# Designing a minibinder for ribonuclease P protein subunit p14

The target is ribonuclease P protein subunit p14 from Lophotrochozoa.

Target sequence: MYRRIVSKGKAEYFYLHVTLEFEDFEDVPVDAIKFKTIIVDALQGLFGLAGASIPADILKFHQPKRSAVLRVPSSGFVKLWSSLTLLGTCMGRRCAFRVHQVTPHLMALSANSREWQL

Starting binder: GEEEIKKIYKTFTDMHNEVREIRKKKGKSEKIRIKVLPYLLKAMEILQRIIRSGRKPDEKDIEELKKIFEQMKKILEES

In silico complex, binder last:
């Protein structure tokens, strides 16, 4: 019953399941703090302070694969996704985000969460 | 319904990953960023409008998205 009330057709947040990949297949250590910094820097690089102020949260982080579940308010969704799409270097290396899934429904990500565990 | 919205998210996910693959091959020039960003923003604004409306996307929006994606892909492949 309560779930129907919360899901009344207007998405408040979006969830993105993403992996940060480096081109040269090197095992680059990236912890959750660095992962967040990379995202904030990408936002700032395209949209300045307005981008950096977007409260993108890491809900789950898998360090060996550099995979994460991100949550962003709907108002920041376009800027976040655009920044992830256009990022090409970080930490002095060529990189790119791979996007596995984007959804306004956290439960859809739960159905796939096993795929990115070791 | 939700099935059509899910298809839209999959389309954007596929576009993101296609842009990623082309950028990996072509490098990270400022020229690519300048040329691609306006199209990317327009596509994402259409997506945001569809999401905020809560309605099934109409055929005109879907056709416009396809045109934007093709133009963006062409720019990336030419650069």
């Amino acid at each position: 019953m309560y779930r129907r009330i919360v899901s009344k057709g207007k998405a408040e947040y979006f969830y993105l399941h993403v992996t940060l990949e480096f081109e040269d297949f090197e095992d680059v250590p990236v912890d959750a703090i660095k992962f967040k910094t990379i995202i904030v820097d990408a936002l700032q690089g395209l949209f300045g302070l307005a981008g950096a102020s977007i409260p993108a949260d890491i809900l789950k982080f898998h360090q060996p694969k550099r995979s994460a579940v991100l949550r962003v308010p709907s108002s920041g969704f376009v800027k976040l996704w655009s920044s992830l799409t256009l990022l090409g270097t970080c930490m002095g290396r060529r990189c790119a985000f791979r996007v596995h899934q984007v959804t306004p429904h956290l439960m859809a990500l739960s159905a796939n969460s096993r795929e990115w565990q070791l | 319904g939700e099935e059509e919205i899910k298809k839209i998210y999959k389309t954007f996910t596929d576009m993101h990953n296609e842009v990623r693959e082309i950028r990996k091959k072509k490098g990270k020039s400022e020229k690519i960023r300048i040329k691609v960003l306006p199209y990317l923003l327009k596509a994402m604004e259409i997506l945001q409008r569809i999401i905020r409306s809560g309605r099934k996307p109409d055929e005109k929006d879907i056709e416009e998205l396809k045109k934007i994606f093709e133009q963006m892909k062409k720019i990336l492949e030419e650069s």

All structures and binding effects here are computational predictions, with no experimental measurements behind them.

## The leucines of helix 2 and the contacts along helix 1

Let's talk about L37->I. It is predicted to hurt binding. In the starting design, L37 on the binder's second helix rests against the target's L46 and L86. Isoleucine is just as greasy but branches closer to the backbone, which may suit this spot less well. The mutant cannot be placed reliably on the target, so that explanation is a guess.

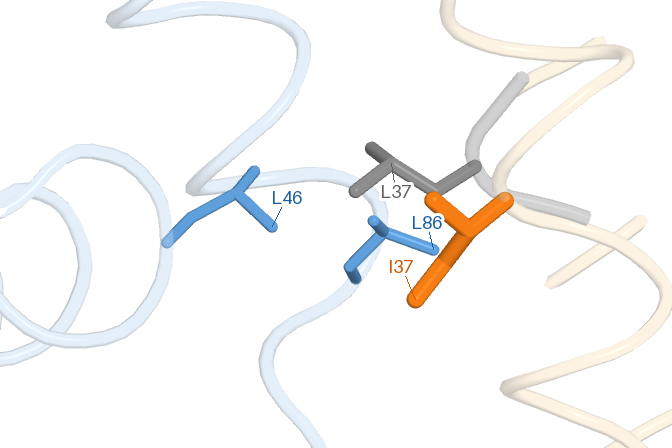
L37->I beside the target's L46 and L86, with the old side chain in gray, the new one in orange and target residues in blue. In every panel, a dashed line is a polar contact in that particular model; the text counts only contacts that most of the models share.

The L41->F mutant's predicted grip is looser than before. One helical turn along, the binder's L41 lies against the target's F47. A rigid aromatic ring may be too bulky here, though again there is no trustworthy model of the complex to check.

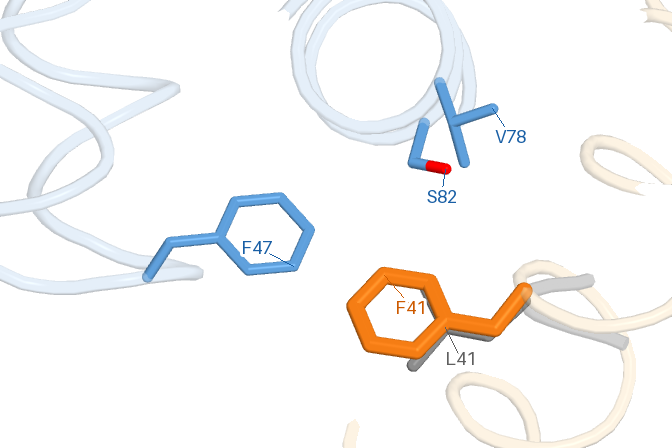
L41->F with the target's F47, V78 and S82.

Following Y9->A/K24->G, computed affinity stays about level with the parent sequence. Both edits are in helix 1. Y9 covers the target's F14, V102, T103 and P104, whereas alanine only grazes V102. Glycine gives up the hydrogen bond between K24 and the target's R94, while the binder's T13 picks up a contact with H100. Neither original side chain seems essential at this stage, and the parent sequence stays.

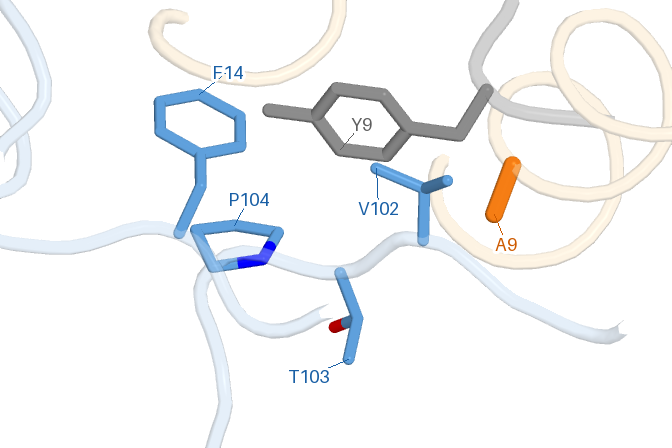
Y9->A with the target's F14, V102, T103 and P104.

E2->H/L41->F likely disfavors complex formation, according to the prediction. The binder's E2 has no lasting contact with the target, and this mutant also lacks a dependable bound position. Since L41->F is unfavorable alone, it is the natural suspect.

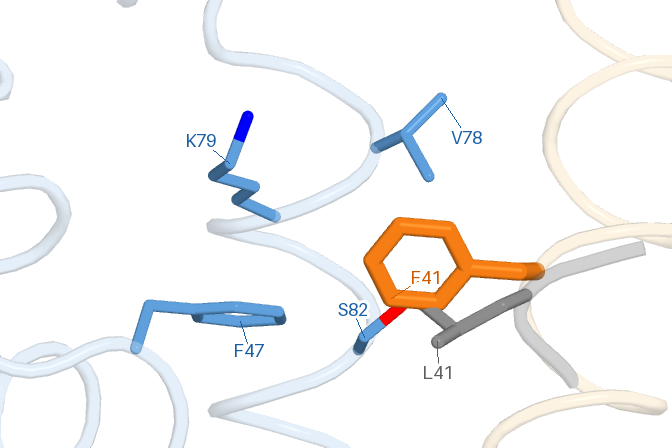
L41->F with the target's F47, V78, K79 and S82.

## Around the target's W81 and the neighboring strands

Let's talk about H16->Q. It helps binding in the model. In the middle of helix 1, H16 presses against the target's L84, T85, F97 and V99, hydrogen bonding to T85 and the F97 backbone. Glutamine only brushes W81, T85 and V99. Elsewhere, the binder's L41 reaches V78 and its R52 bonds to S74, while Y9 loses P104 and R20 stops leaning on R98.

Fewer contacts at the edited position can therefore accompany a better design. Perhaps a flexible, neutral amide lets the helices settle more comfortably than a ring does. This mutant becomes the parent sequence.

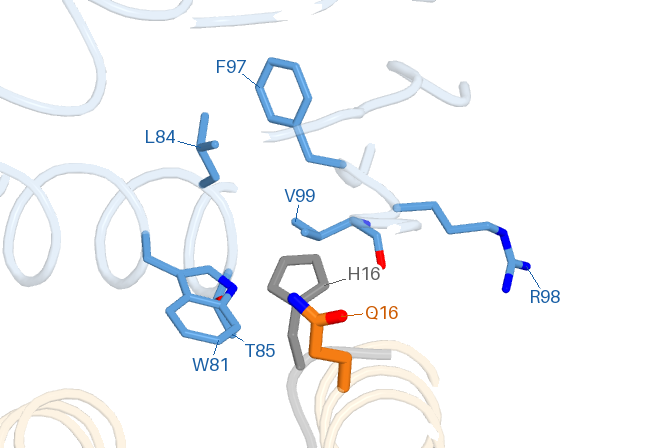
H16->Q among the target's W81, L84, T85, F97, R98 and V99.

The M44->A/R52->A mutant's modelled grip is tighter than before. Both edits shorten side chains on helix 2. M44 touches the target's V78, W81 and S82, and alanine keeps the first two. R52 lies against the target's K10 and F14 and bonds to S74, whereas A52 just skims F14. The binder's L40 gains contact with W81 as L47 loses it.

A small residue at 44 may let the helix sit closer, and removing arginine takes a positive charge away from the target's K10. Either could matter, and both edits are carried forward.

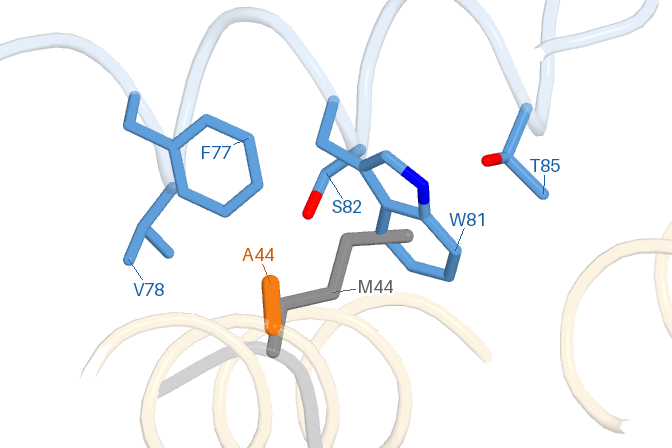
M44->A with the target's F77, V78, W81, S82 and T85.

Predicted affinity increases following Y9->Q. In the current parent sequence, Y9 lies along the target's Q101 and V102 and hydrogen bonds to the V102 backbone. Glutamine keeps that bond with less bulk. The binder's R20 also trades a salt bridge with the target's E21 for a bond to the F97 backbone. Together with the earlier tolerance of alanine, this suggests the ring is dispensable and an amide suits the exposed backbone. Q9 is kept.

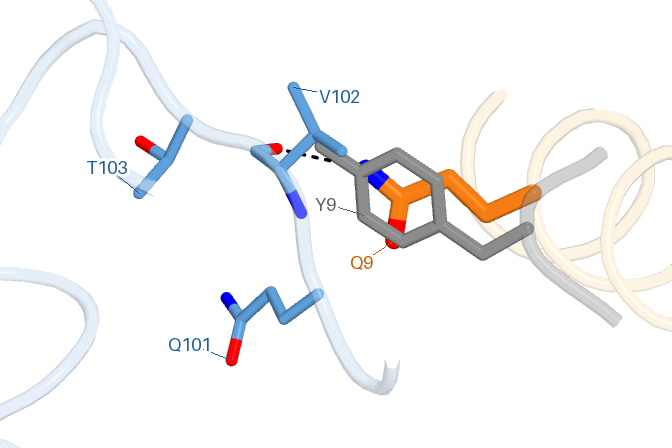
Y9->Q beside the target's Q101, V102 and T103.

F12->L is expected to disfavor complex formation. Phenylalanine and leucine at this helix 1 position both touch the target's W81. An aromatic ring might match the tryptophan better in this setting, but the contacts themselves don't explain the drop.

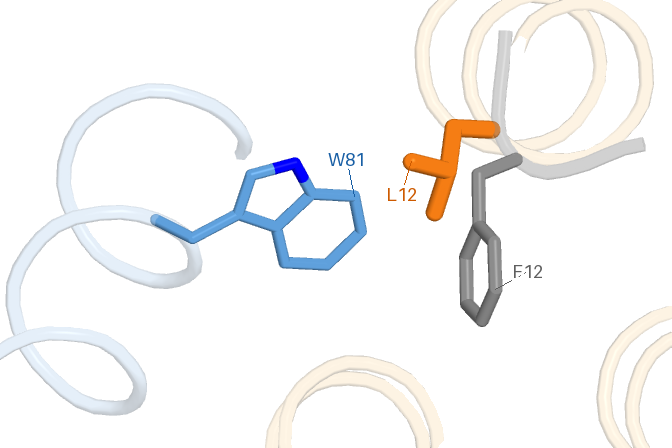
F12->L next to the target's W81.

Let's talk about R20->Q/I51->M. It leaves predicted binding essentially unchanged. R20 lies against the target's A96 and the like-charged R98 and bonds to the F97 backbone. Glutamine instead bonds to the L84 backbone and touches T85 and A96. On helix 2, methionine keeps I51's contacts with the target's F14 and V102 but misses P104. The binder's T13 gains a bond to the V99 backbone, and its L47 meets F77 and W81. Gains and losses may cancel, and neither edit is kept.

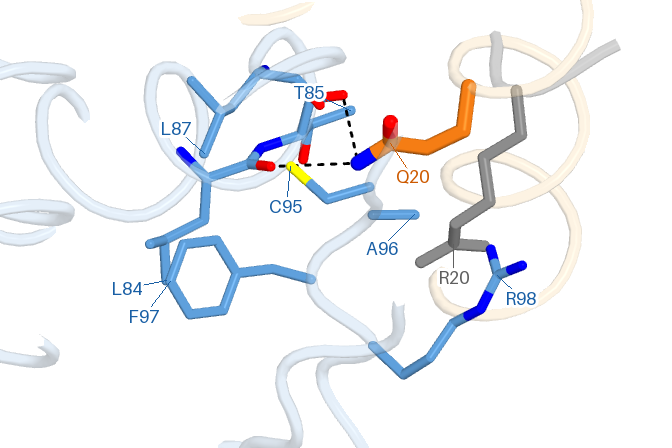
R20->Q with the target's L84, T85, A96, F97 and R98.

The Q16->K mutant's computed grip is far looser than before. By now Q16 nestles against the target's W81, T85 and V99 and hydrogen bonds to T85. Lysine still touches T85 but bonds to the F97 backbone, and the binder's R20 loses its own bond there. A positive charge is probably costly in this partly hydrophobic site, and lysine may also compete with R20 for the same backbone partner.

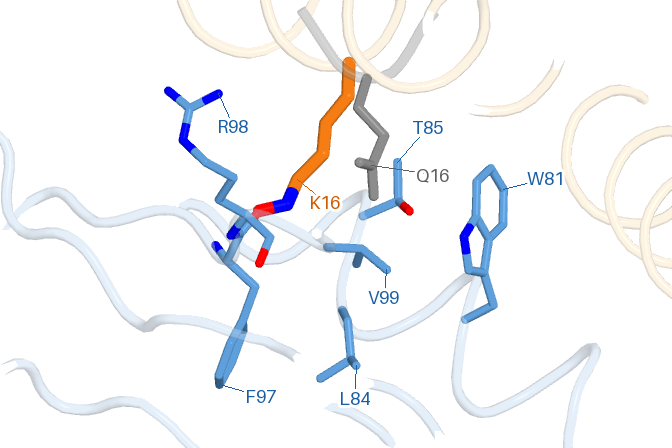
Q16->K among the target's W81, L84, T85, F97, R98 and V99.

Relative to the parent sequence, modelled affinity decreases following A52->N. Alanine rests on the target's F14, and asparagine touches both F14 and G9. The binder's T13 bonds to the V99 backbone and its L47 reaches F77, so the added contacts don't account for the loss. Asparagine's weaker preference for helices is one possible cause.

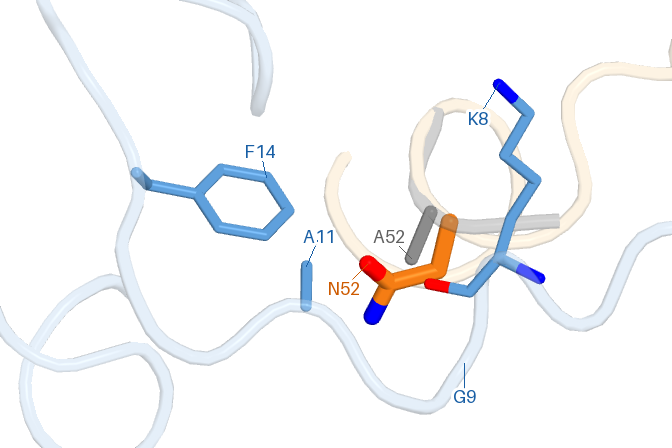
A52->N near the target's K8, G9, A11 and F14.

## The target's L86 to R94 stretch and the edges of the interface

R23->Y/K28->Q likely favors complex formation, by prediction. Near the end of helix 1, R23 hydrogen bonds to the target's L86 backbone, whereas tyrosine lies against that leucine. In the binder's loop, K28 hardly reaches the target's T89, but glutamine sits against G88 and bonds to both its backbone and T89.

The binder's T13 and R20 gain bonds to the backbones of V99 and T85, respectively. In exchange, L37 leaves L46 and L86, A52 eases off F14, and the binder's E21 approaches the target's like-charged E23. Shedding two positive charges near the target's R94 may help, as may the new contacts, but the two edits cannot be separated. Both join the parent sequence.

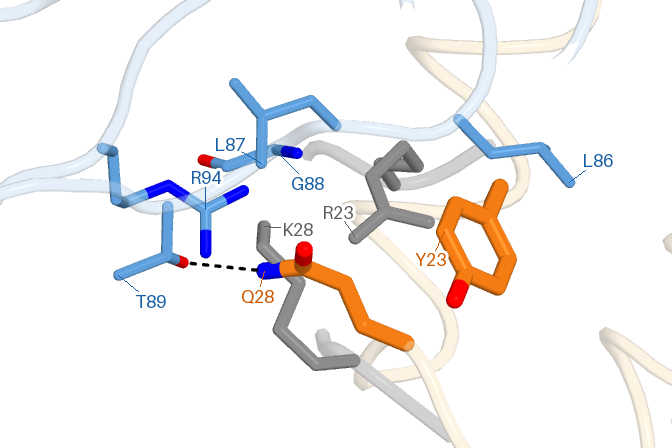
R23->Y/K28->Q with the target's L86, L87, G88, T89 and R94.

Let's talk about Y23->F/A52->S. It is predicted to weaken binding. Phenylalanine still lies on the target's L86, and serine only brushes G9 and F14. The binder's L37 regains L46, its K24 moves away from G88 and R94, and its E21 leaves the target's E23. Losing the tyrosine hydroxyl could matter, as could a polar residue at 52 that favors helices less than alanine does. The contacts don't settle it.

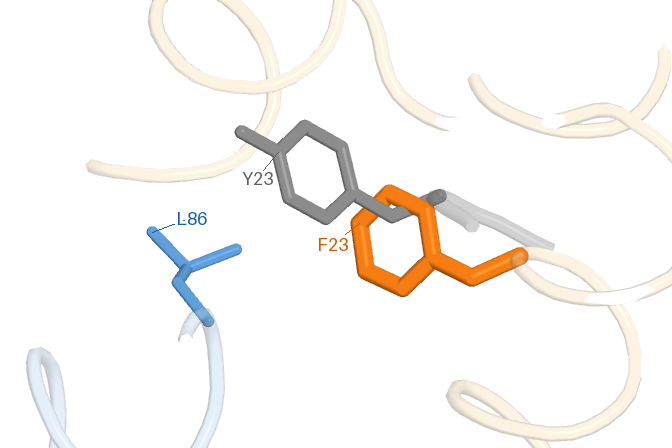
Y23->F beside the target's L86.

The F12->L mutant's predicted grip, tested on this newer parent sequence, is no tighter or looser than before. F12 touches the target's W81, while leucine now makes no persistent contact. The same edit was unfavorable earlier, so the ring's value appears to depend on the surrounding interface. F12 stays.

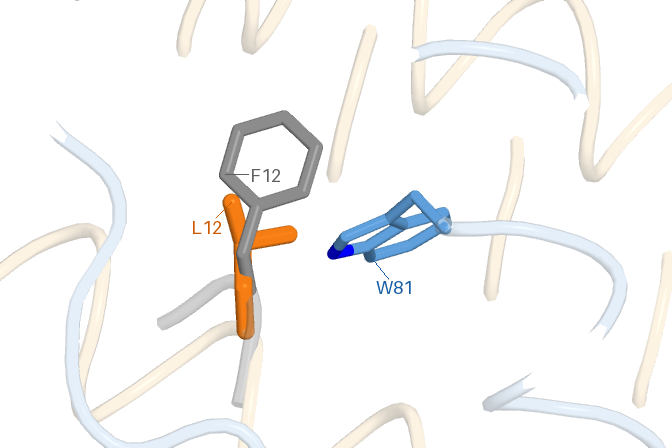
F12->L with the target's W81.

Computed affinity decreases sharply following R20->G/Q28->R. R20 bonds to the target's T85 and F97 backbones and lies on A96, while glycine scarcely reaches T85. Arginine at 28 keeps glutamine's bonds to G88 and T89 but presses against the target's positive R94. The binder's Q9 and F12 also lose Q101 and W81, although A52 regains F14. Lost hydrogen bonds, a helix loosened by glycine and charge repulsion are all plausible contributors.

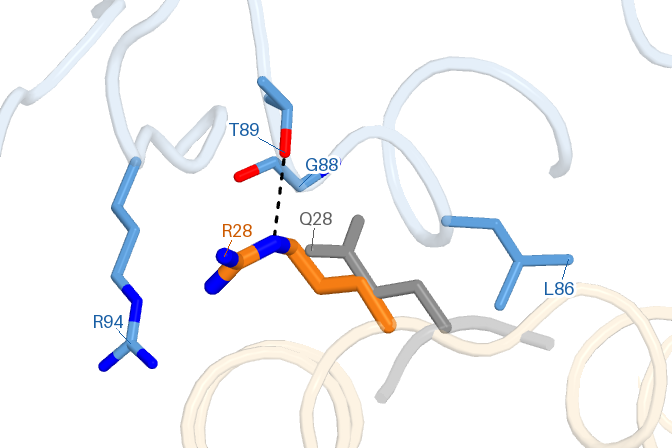
Q28->R with the target's L86, G88, T89 and R94.

F12->L/R49->K likely leaves complex formation unaffected in the model. Leucine again gives up the target's W81, and the binder's Q9 stops resting on V102. Position 49 on helix 2 doesn't engage the target with either positive residue. This agrees with F12 being replaceable here, but the parent sequence is retained.

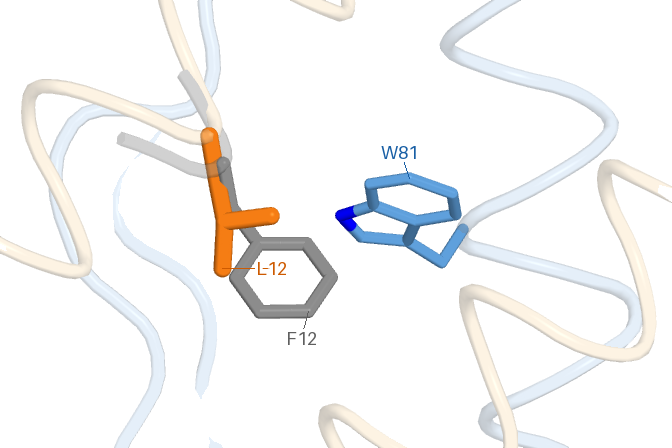
F12->L alongside the target's W81.

Let's talk about S79->N. It makes no real difference to predicted binding. Neither residue at the binder's C-terminus has a stable contact with the target, as might be expected for a neutral swap. The edit is not kept.

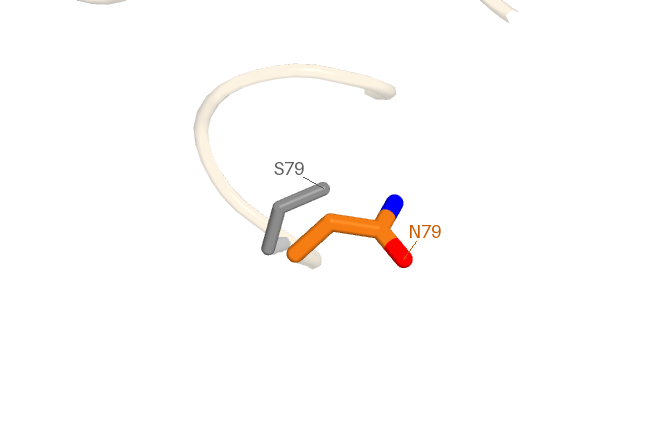
S79->N, with no target residue close enough to be drawn.

## What the target wants from a binder

The best design carries Y9->Q/H16->Q/R23->Y/K28->Q/M44->A/R52->A. It is predicted to bind far better than the starting design, with a confidently modelled interface.

Best design: GEEEIKKIQKTFTDMQNEVREIYKKKGQSEKIRIKVLPYLLKAAEILQRIIASGRKPDEKDIEELKKIFEQMKKILEES

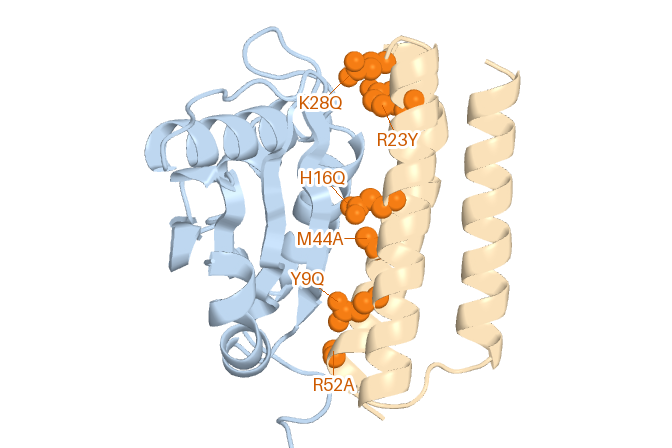
The whole final complex, with the target in pale blue, the binder in pale orange and side chains that differ from the start as orange spheres.

The predictions favor a hydrophobic helix 2 over the target's F47, F77, V78, W81 and L86. The binder's L37, L40, L41, A44 and L47 cover that surface, and I51 extends to F14 and V102. Leucine is preferred over isoleucine at 37 and over phenylalanine at 41. Alanines at 44 and 52 are favored as a pair, and both mutants with a small polar residue at 52 fare worse.

Along helix 1 and the loop, the predictions favor side chains that hydrogen bond, often to the target's backbone: Q9 to V102, T13 to V99, Q16 to T85, R20 to T85 and F97, and Q28 to G88 and T89. Y23, introduced together with Q28, covers the target's L86. Position 20 seems to accept glutamine too, while F12 matters in one context and is replaceable in another.

Above all, the predictions argue against lysine at 16 and against combining glycine at 20 with arginine at 28. They favor compact hydrophobic packing around the target's W81, flanked by mostly neutral polar side chains that can reach its exposed backbone.